Scientist: How does a nanobody grip a surface where acidic side chains, which like water, lie among aromatic rings, which like to be covered? That is the problem on this type II toxin-antitoxin system YafQ family toxin from Weissella. Here are the sequences, numbered straight along each chain rather than by an antibody scheme.

Target: MYEIKFSKRFLKDIDNLQFDFNLSQQEIRMAKNEIFDAVDMLAENGTLPAEYFDHELKERPWVGFNEFHVFSDLLVVYFRIDAKQRIRMVRIRNHSNLRQGEE

Starting nanobody: EVQLVESGGGLVQPGGSLRLSCAASGYTFSSLIMGWYRQAPGKGREFVAAISITGYPAYADSVKGRFTISRDNSKNTVYLQMNSLRAEDTAVYYCAAWRTVSPANRYWGQGTQVTVSS

A model of the two together, with the target as the first chain:
Amino acid sequence: MYEIKFSKRFLKDIDNLQFDFNLSQQEIRMAKNEIFDAVDMLAENGTLPAEYFDHELKERPWVGFNEFHVFSDLLVVYFRIDAKQRIRMVRIRNHSNLRQGEE
Amino acid sequence: EVQLVESGGGLVQPGGSLRLSCAASGYTFSSLIMGWYRQAPGKGREFVAAISITGYPAYADSVKGRFTISRDNSKNTVYLQMNSLRAEDTAVYYCAAWRTVSPANRYWGQGTQVTVSS
């Protein structure tokens, strides 16, 4: 039972999947489905199945954030405030470079 | 079509070790997430370990600290090093591969039997 907030940057990353990650239209649909399926699981359970590789980030600028994997190369960054049962969806990036997911 | 072939299963005493291998073909291996599942008699198939395309591992709680997953992209192979084996580790172990987390989109091997018994 977590409240999910979507940052403006996250929503922009969603809109730019084709340009940021060179995905086909079919791949965009699959990626969006997996991202929002994962968001639904976070909302309901506060956790994800191990197959998502959800983990806490240890390097700047993301210290204290979590990321999980969807699709082979997409990483979804979120922040959790467990005391308030709130999760904020922050960014989508890939393994190549943090800057490829920035605007 | 991805094809997965497991090897390395067998009979081992409690406390022993085995190394499972899974050779993949039919797709670009470096773009596949690879994993291991197992199924004991009378139970459903359960997650054991997975490894991302960049080598980041995930484990079921029941195997953390005892099992290690690794991949060698030059050999299109994923490995599961199983140490400190227990009777409850007895199962058929299946290699799996996917690009999306959905179970409907996974490729499966035929399985290899691991038996832990004195």

Colleague: None of these binders has been made or assayed, so every structure and outcome is a prediction.

Scientist: The first round changes the binder's Ser52 to Gly and Ile53 to Tyr, in CDR2. Ser52 rests on the target's Phe53, and Ile53 on its Ser72 and Asp73. What happens?

Colleague: The pair is predicted to bind worse, so the start remains the running best. Both new residues only graze the target, and the binder's Arg106 loses its salt bridge to Glu51. Looser packing may be responsible, but neither edit is isolated.

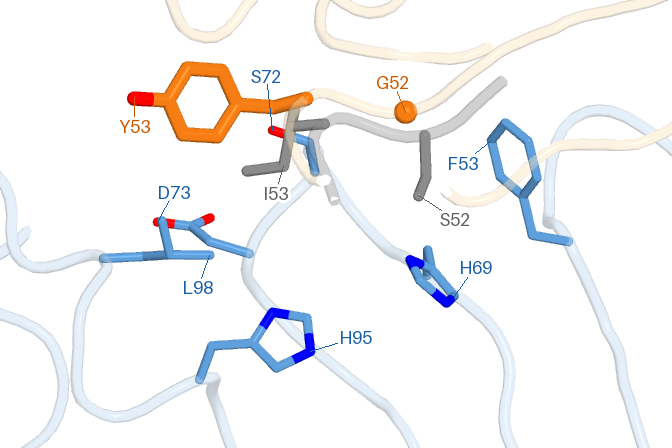
Ser52 to Gly and Ile53 to Tyr near target Phe53, Ser72 and Asp73, with old side chains gray, new ones orange and target residues blue. Here and below, any dashes link polar atoms that lie close in one sampled model; the discussion ignores those that don't recur across predictions.

Scientist: And Ile33 to Gln, in CDR1? The isoleucine lies against the target's Phe53.

Colleague: It is superior by the score and becomes the running best. Gln33 still meets Phe53, and the binder's Val101 gains contact with Glu51. Perhaps glutamine covers the ring while its amide better suits the polar surroundings.

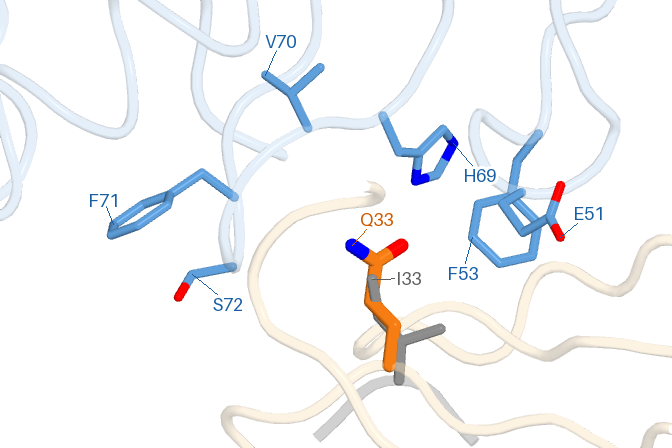
Ile33 to Gln beside target Phe53 and Glu51.

Scientist: What about Tyr56 to Met? That CDR2 ring touches the target's Phe53 and His55.

Colleague: The score is about level, so Tyr56 stays. Methionine reaches the same partners, which suggests that a flexible nonpolar chain can stand in for the ring.

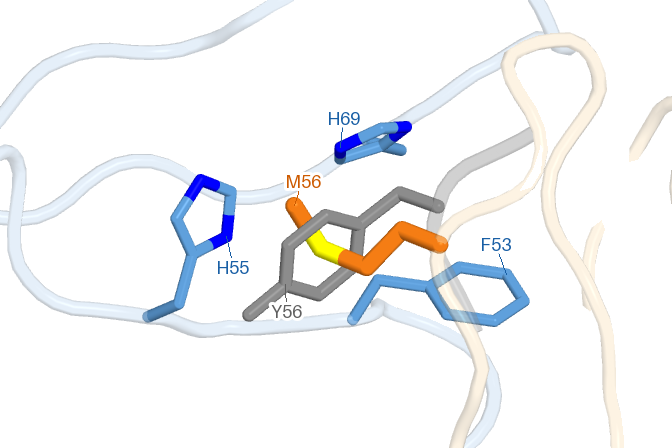
Tyr56 to Met by target Phe53 and His55.

Scientist: Suppose Ser52, against the target's Phe53, goes to Arg.

Colleague: That is predicted to bind far worse and is dropped. No reliable bound arrangement emerges, so I can only infer that arginine is too long, or unsuitably charged, for the spot.

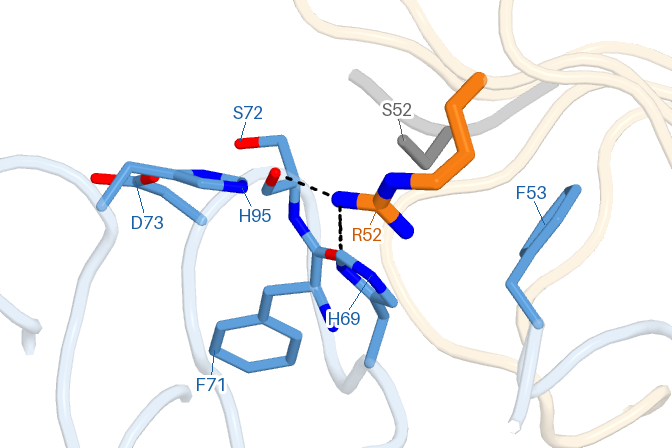
Ser52 to Arg near target Phe53 and His69.

Scientist: Next come Ile51 to Lys in CDR2 and Thr100 to Lys in CDR3. Ile51 hardly reaches the target's Phe53, while Thr100 lies against Glu34 and Phe71.

Colleague: Together they are inferior by the score, and we keep neither. Lys100 holds those contacts and adds Met30, but makes no salt bridge with Glu34. Lys51 stays marginal. The contacts don't explain the decline.

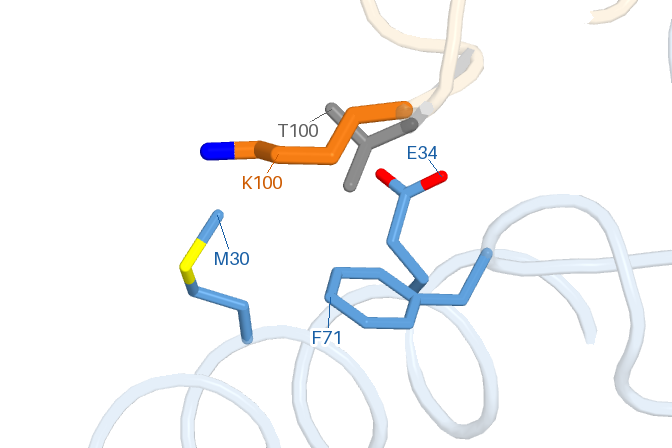
Thr100 to Lys among target Met30, Glu34 and Phe71.

Scientist: How does Ser31 to Arg fare? This CDR1 serine just brushes the target's Ser72.

Colleague: Predicted binding is essentially unchanged, and so is the running best. Arg31 hydrogen-bonds to Ser72 through its backbone, so the long side chain seems to add little.

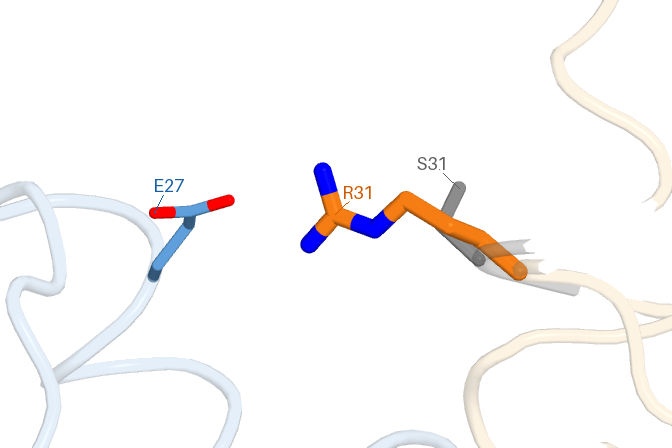
Ser31 to Arg, with target Glu27.

Scientist: Now Gln33 to Ile, with Pro103 to Leu in CDR3. Gln33 sits on the target's Phe53, and Pro103 has no lasting partner.

Colleague: This version is predicted to bind worse and is set aside. Ile33 touches Phe53 and Ser72, Leu103 finds no steady contact, and the binder's Arg99 leaves Phe71. That fits the earlier preference for glutamine, though losing proline's rigidity could also matter.

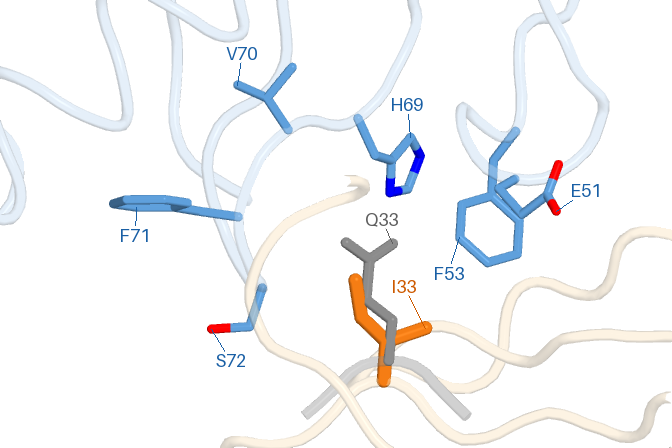
Gln33 to Ile near target Phe53 and Ser72.

Scientist: Take Ile51 to Val with Ala58 to Val. Ile51 skims the target's Phe53, and Ala58, also in CDR2, meets its Ala50 and Phe53.

Colleague: It's about even by the score, so neither is adopted. Each valine keeps its predecessor's contacts, and these modest changes in nonpolar bulk appear tolerable together.

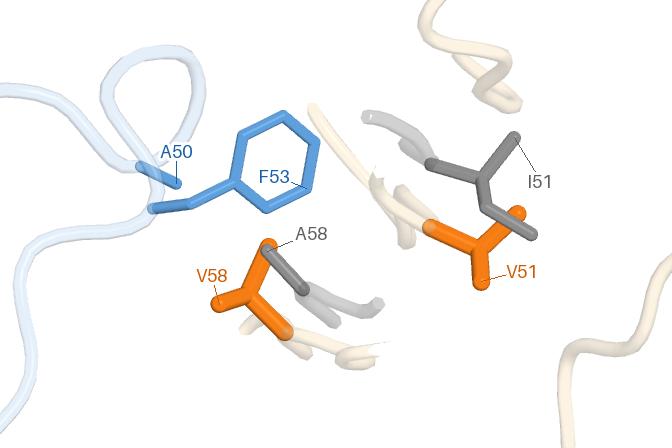
Ile51 to Val and Ala58 to Val, with target Ala50 and Phe53.

Scientist: What if Ser31, at the fringe of the target's Ser72, goes to Ala?

Colleague: Predicted binding hardly moves, and serine stays. Ala31 makes the same backbone hydrogen bond to Ser72 that arginine does, an interaction needing no particular side chain.

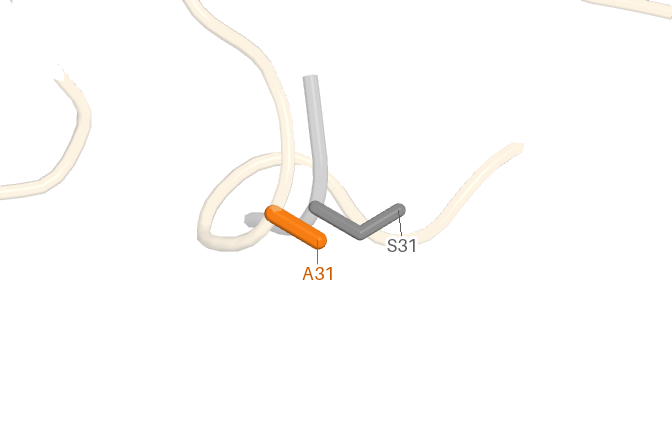
Ser31 to Ala, with no target residue close enough to draw.

Scientist: And Ser52 to Trp, where the serine touches the target's Phe53?

Colleague: Far inferior by the score, so it is discarded. As with arginine, the complex cannot be modelled with confidence. These very different side chains are both large, which points to limited room.

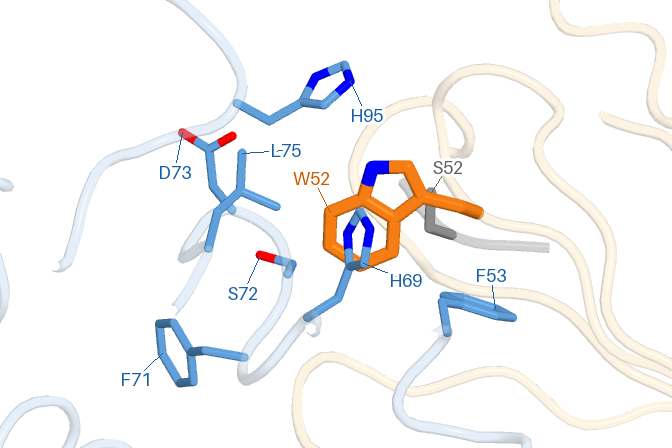
Ser52 to Trp near target Phe53, His69 and His95.

Scientist: Another round combines Ser52 to Asp with Tyr56 to Arg. Both old residues contact the target's Phe53, and Tyr56 also contacts His55.

Colleague: The combination is predicted to bind worse, leaving the running best alone. Asp52 touches Phe53 and His69. Arg56 hydrogen-bonds to His55 but gives up Phe53, and the binder's Thr100 stops packing on Glu34. This round alone can't apportion the loss.

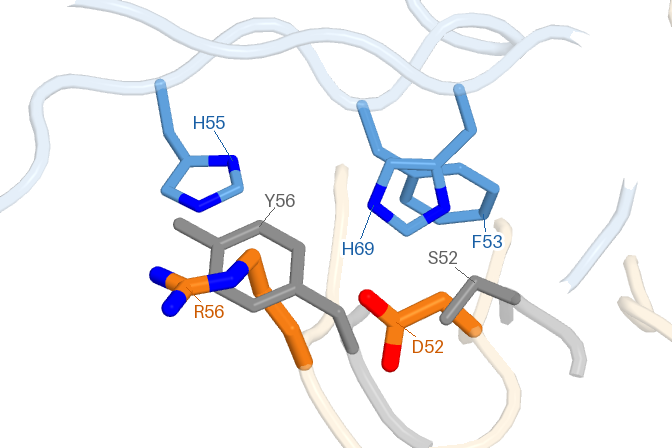
Ser52 to Asp and Tyr56 to Arg by target Phe53, His55 and His69.

Scientist: What about Val101 to Arg, in CDR3? The valine nestles against the target's Glu34, Glu51 and Tyr52, with a backbone hydrogen bond to Glu34.

Colleague: It is inferior by the score, so valine stays. Arg101 keeps the hydrogen bond and reaches Pro49, but no longer packs on Glu34 and forms no salt bridge. A compact nonpolar group probably fits better, despite the nearby acids.

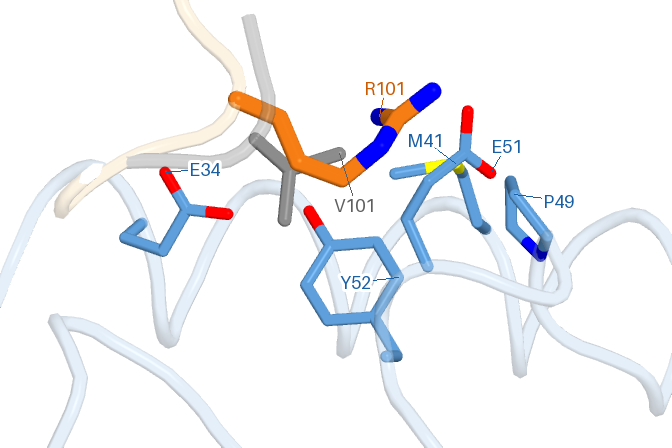
Val101 to Arg among target Glu34, Pro49, Glu51 and Tyr52.

Scientist: Then Ser52 to Asp by itself, again starting from serine against the target's Phe53?

Colleague: That is predicted to bind far better and becomes the running best. Asp52 keeps Phe53 and adds His69, while the binder's Trp98 also settles on Phe53. A short acid may fit the limited space and complement the histidine, though no salt bridge appears. It also implicates Arg56 in the earlier pair's decline.

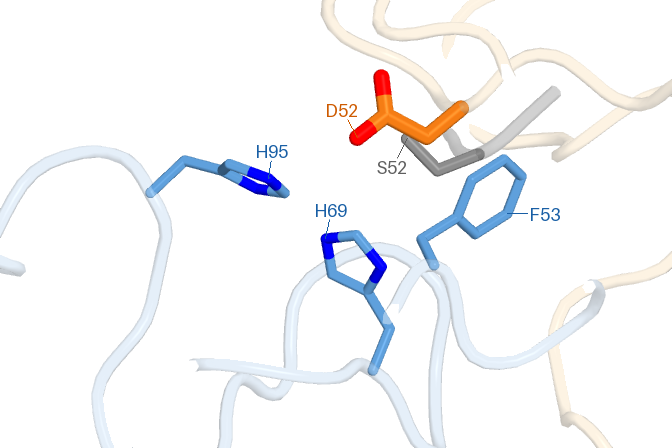
Ser52 to Asp beside target Phe53, His69 and His95.

Scientist: Next is Ile51 to Trp, where the isoleucine has only glancing contact with the target's Phe53.

Colleague: By the score it is far inferior, and Ile51 stays. Trp51 gets no better hold, the binder's Ile53 loses Asp73 and His95, and Arg99 loses its backbone pairing with Ser72. Position 51 usually faces into a nanobody's core, so the bulk may distort CDR2.

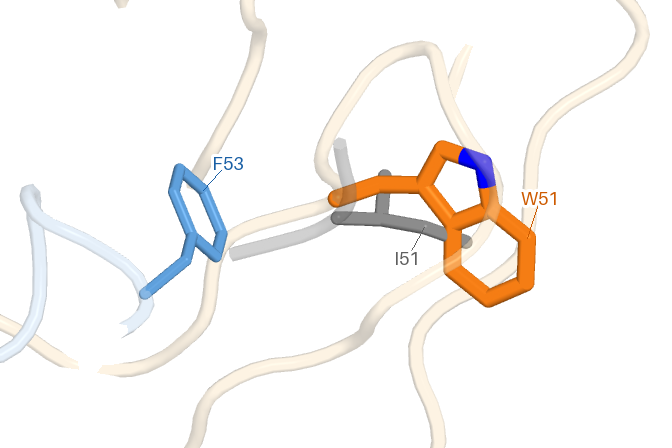
Ile51 to Trp, with target Phe53.

Scientist: And Arg106 to Tyr? That CDR3 arginine forms a salt bridge with the target's Glu51.

Colleague: It is predicted to bind far worse, so we retain arginine. Tyr106 scarcely reaches Glu51. A neutral ring cannot replace the charge pairing, which likely accounts for the drop.

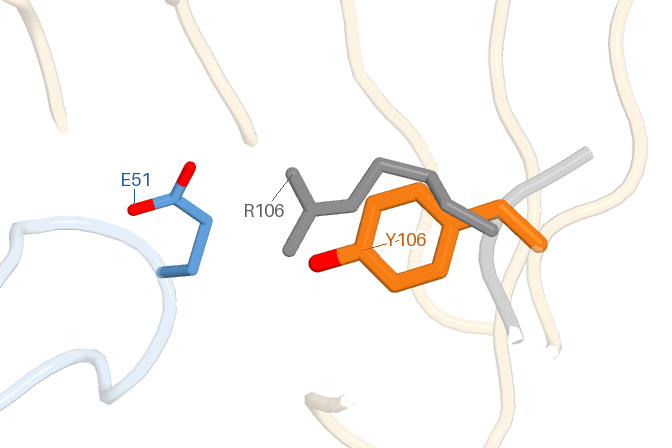
Arg106 to Tyr, with target Glu51.

Scientist: Consider Ser31 to Thr plus Asn105 to Tyr. Ser31's backbone now hydrogen-bonds to the target's Ser72, and Asn105, in CDR3, only grazes Met30.

Colleague: The pair is superior by the score, and both edits enter the running best. Thr31 keeps the backbone bond, Tyr105 lies against Met30, and the binder's Thr100 gains hydrogen bonds to Glu34 and the Val70 backbone. A ring against methionine is a plausible source of the gain, but neither edit is seen alone.

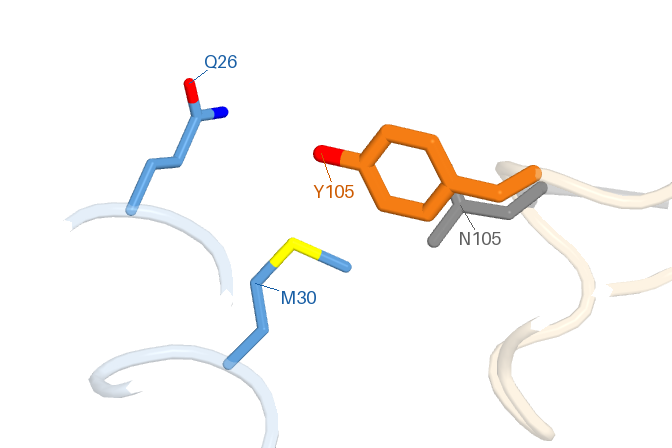
Asn105 to Tyr near target Gln26 and Met30.

Scientist: What of Ser102 to Gly with Tyr105 to Arg? In CDR3, Ser102's backbone hydrogen-bonds to the target's Glu34, and Tyr105 covers Met30.

Colleague: They are predicted to bind far worse and are not kept. No trustworthy placement results. Glycine might loosen the loop, or arginine might cover Met30 poorly, and I can't separate the two.

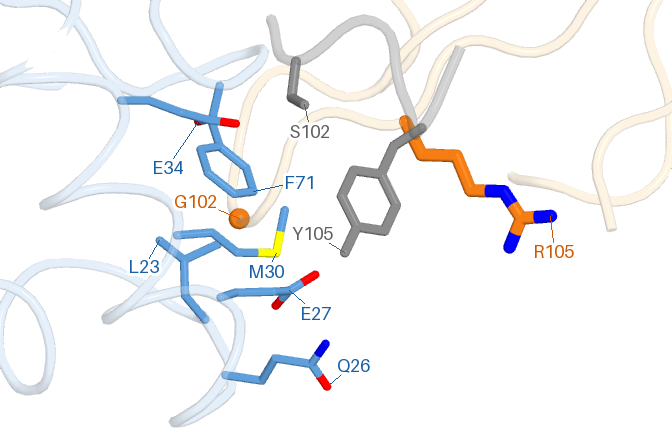
Ser102 to Gly and Tyr105 to Arg, laid onto the earlier design's pose near target Met30 and Glu34.

Scientist: How does Val101 to Arg do in this background? Valine now touches the target's Glu34, Glu51, Tyr52 and Val70, and pairs backbones with Val70.

Colleague: Here it is far inferior by the score, so valine remains. Arg101 hydrogen-bonds to Tyr52 and, through its backbone, to Glu34, but abandons Val70. The binder's Trp98 loses Glu51 and Phe53, and Thr100 loses its bond to Glu34. The long chain seems to unseat the loop.

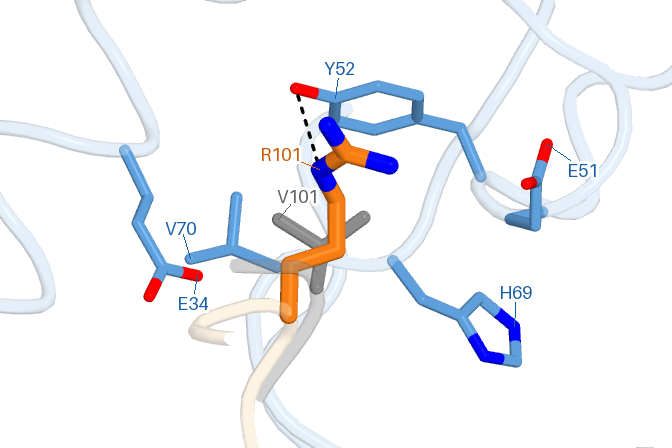
Val101 to Arg among target Glu34, Tyr52 and Val70.

Scientist: Which design is best overall?

Colleague: The one carrying Ser31 to Thr, Ile33 to Gln, Ser52 to Asp and Asn105 to Tyr. It is predicted to bind far better than the start, with a confidently modelled interface.

Final nanobody: EVQLVESGGGLVQPGGSLRLSCAASGYTFSTLQMGWYRQAPGKGREFVAAIDITGYPAYADSVKGRFTISRDNSKNTVYLQMNSLRAEDTAVYYCAAWRTVSPAYRYWGQGTQVTVSS

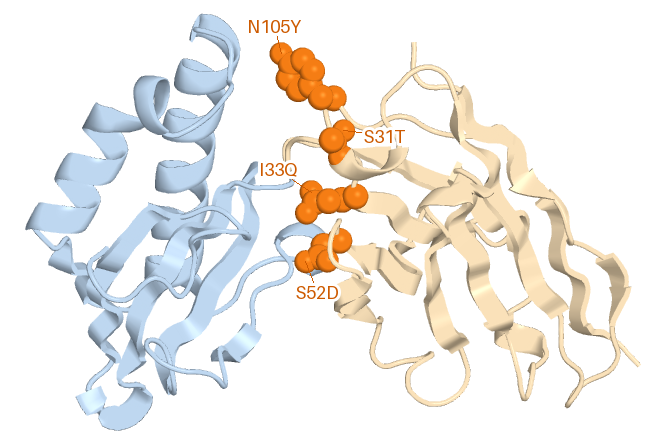
The final complex, with the target pale blue, the binder pale orange and side chains that differ from the start as orange spheres.

Scientist: So what does this target want from a binder?

Colleague: The predictions favor surrounding its Phe53 with the binder's Gln33, Trp98 and a short acid at 52, which also reaches His69. In CDR3, they favor a positive Arg106 for Glu51 and a compact Val101 against Tyr52 and Val70. The modelled loop also pairs Arg99 with Glu27 and Thr100 with Glu34, and a ring at 105 probably helps over Met30. Binder position 31 accepts varied side chains, while 56 takes tyrosine or methionine. The predictions disfavor bulk at 51 or 52, loss of the charge at 106, and arginine at 101 or, with Asp52, at 56. Nearby target acids alone are no reason to add a positive charge.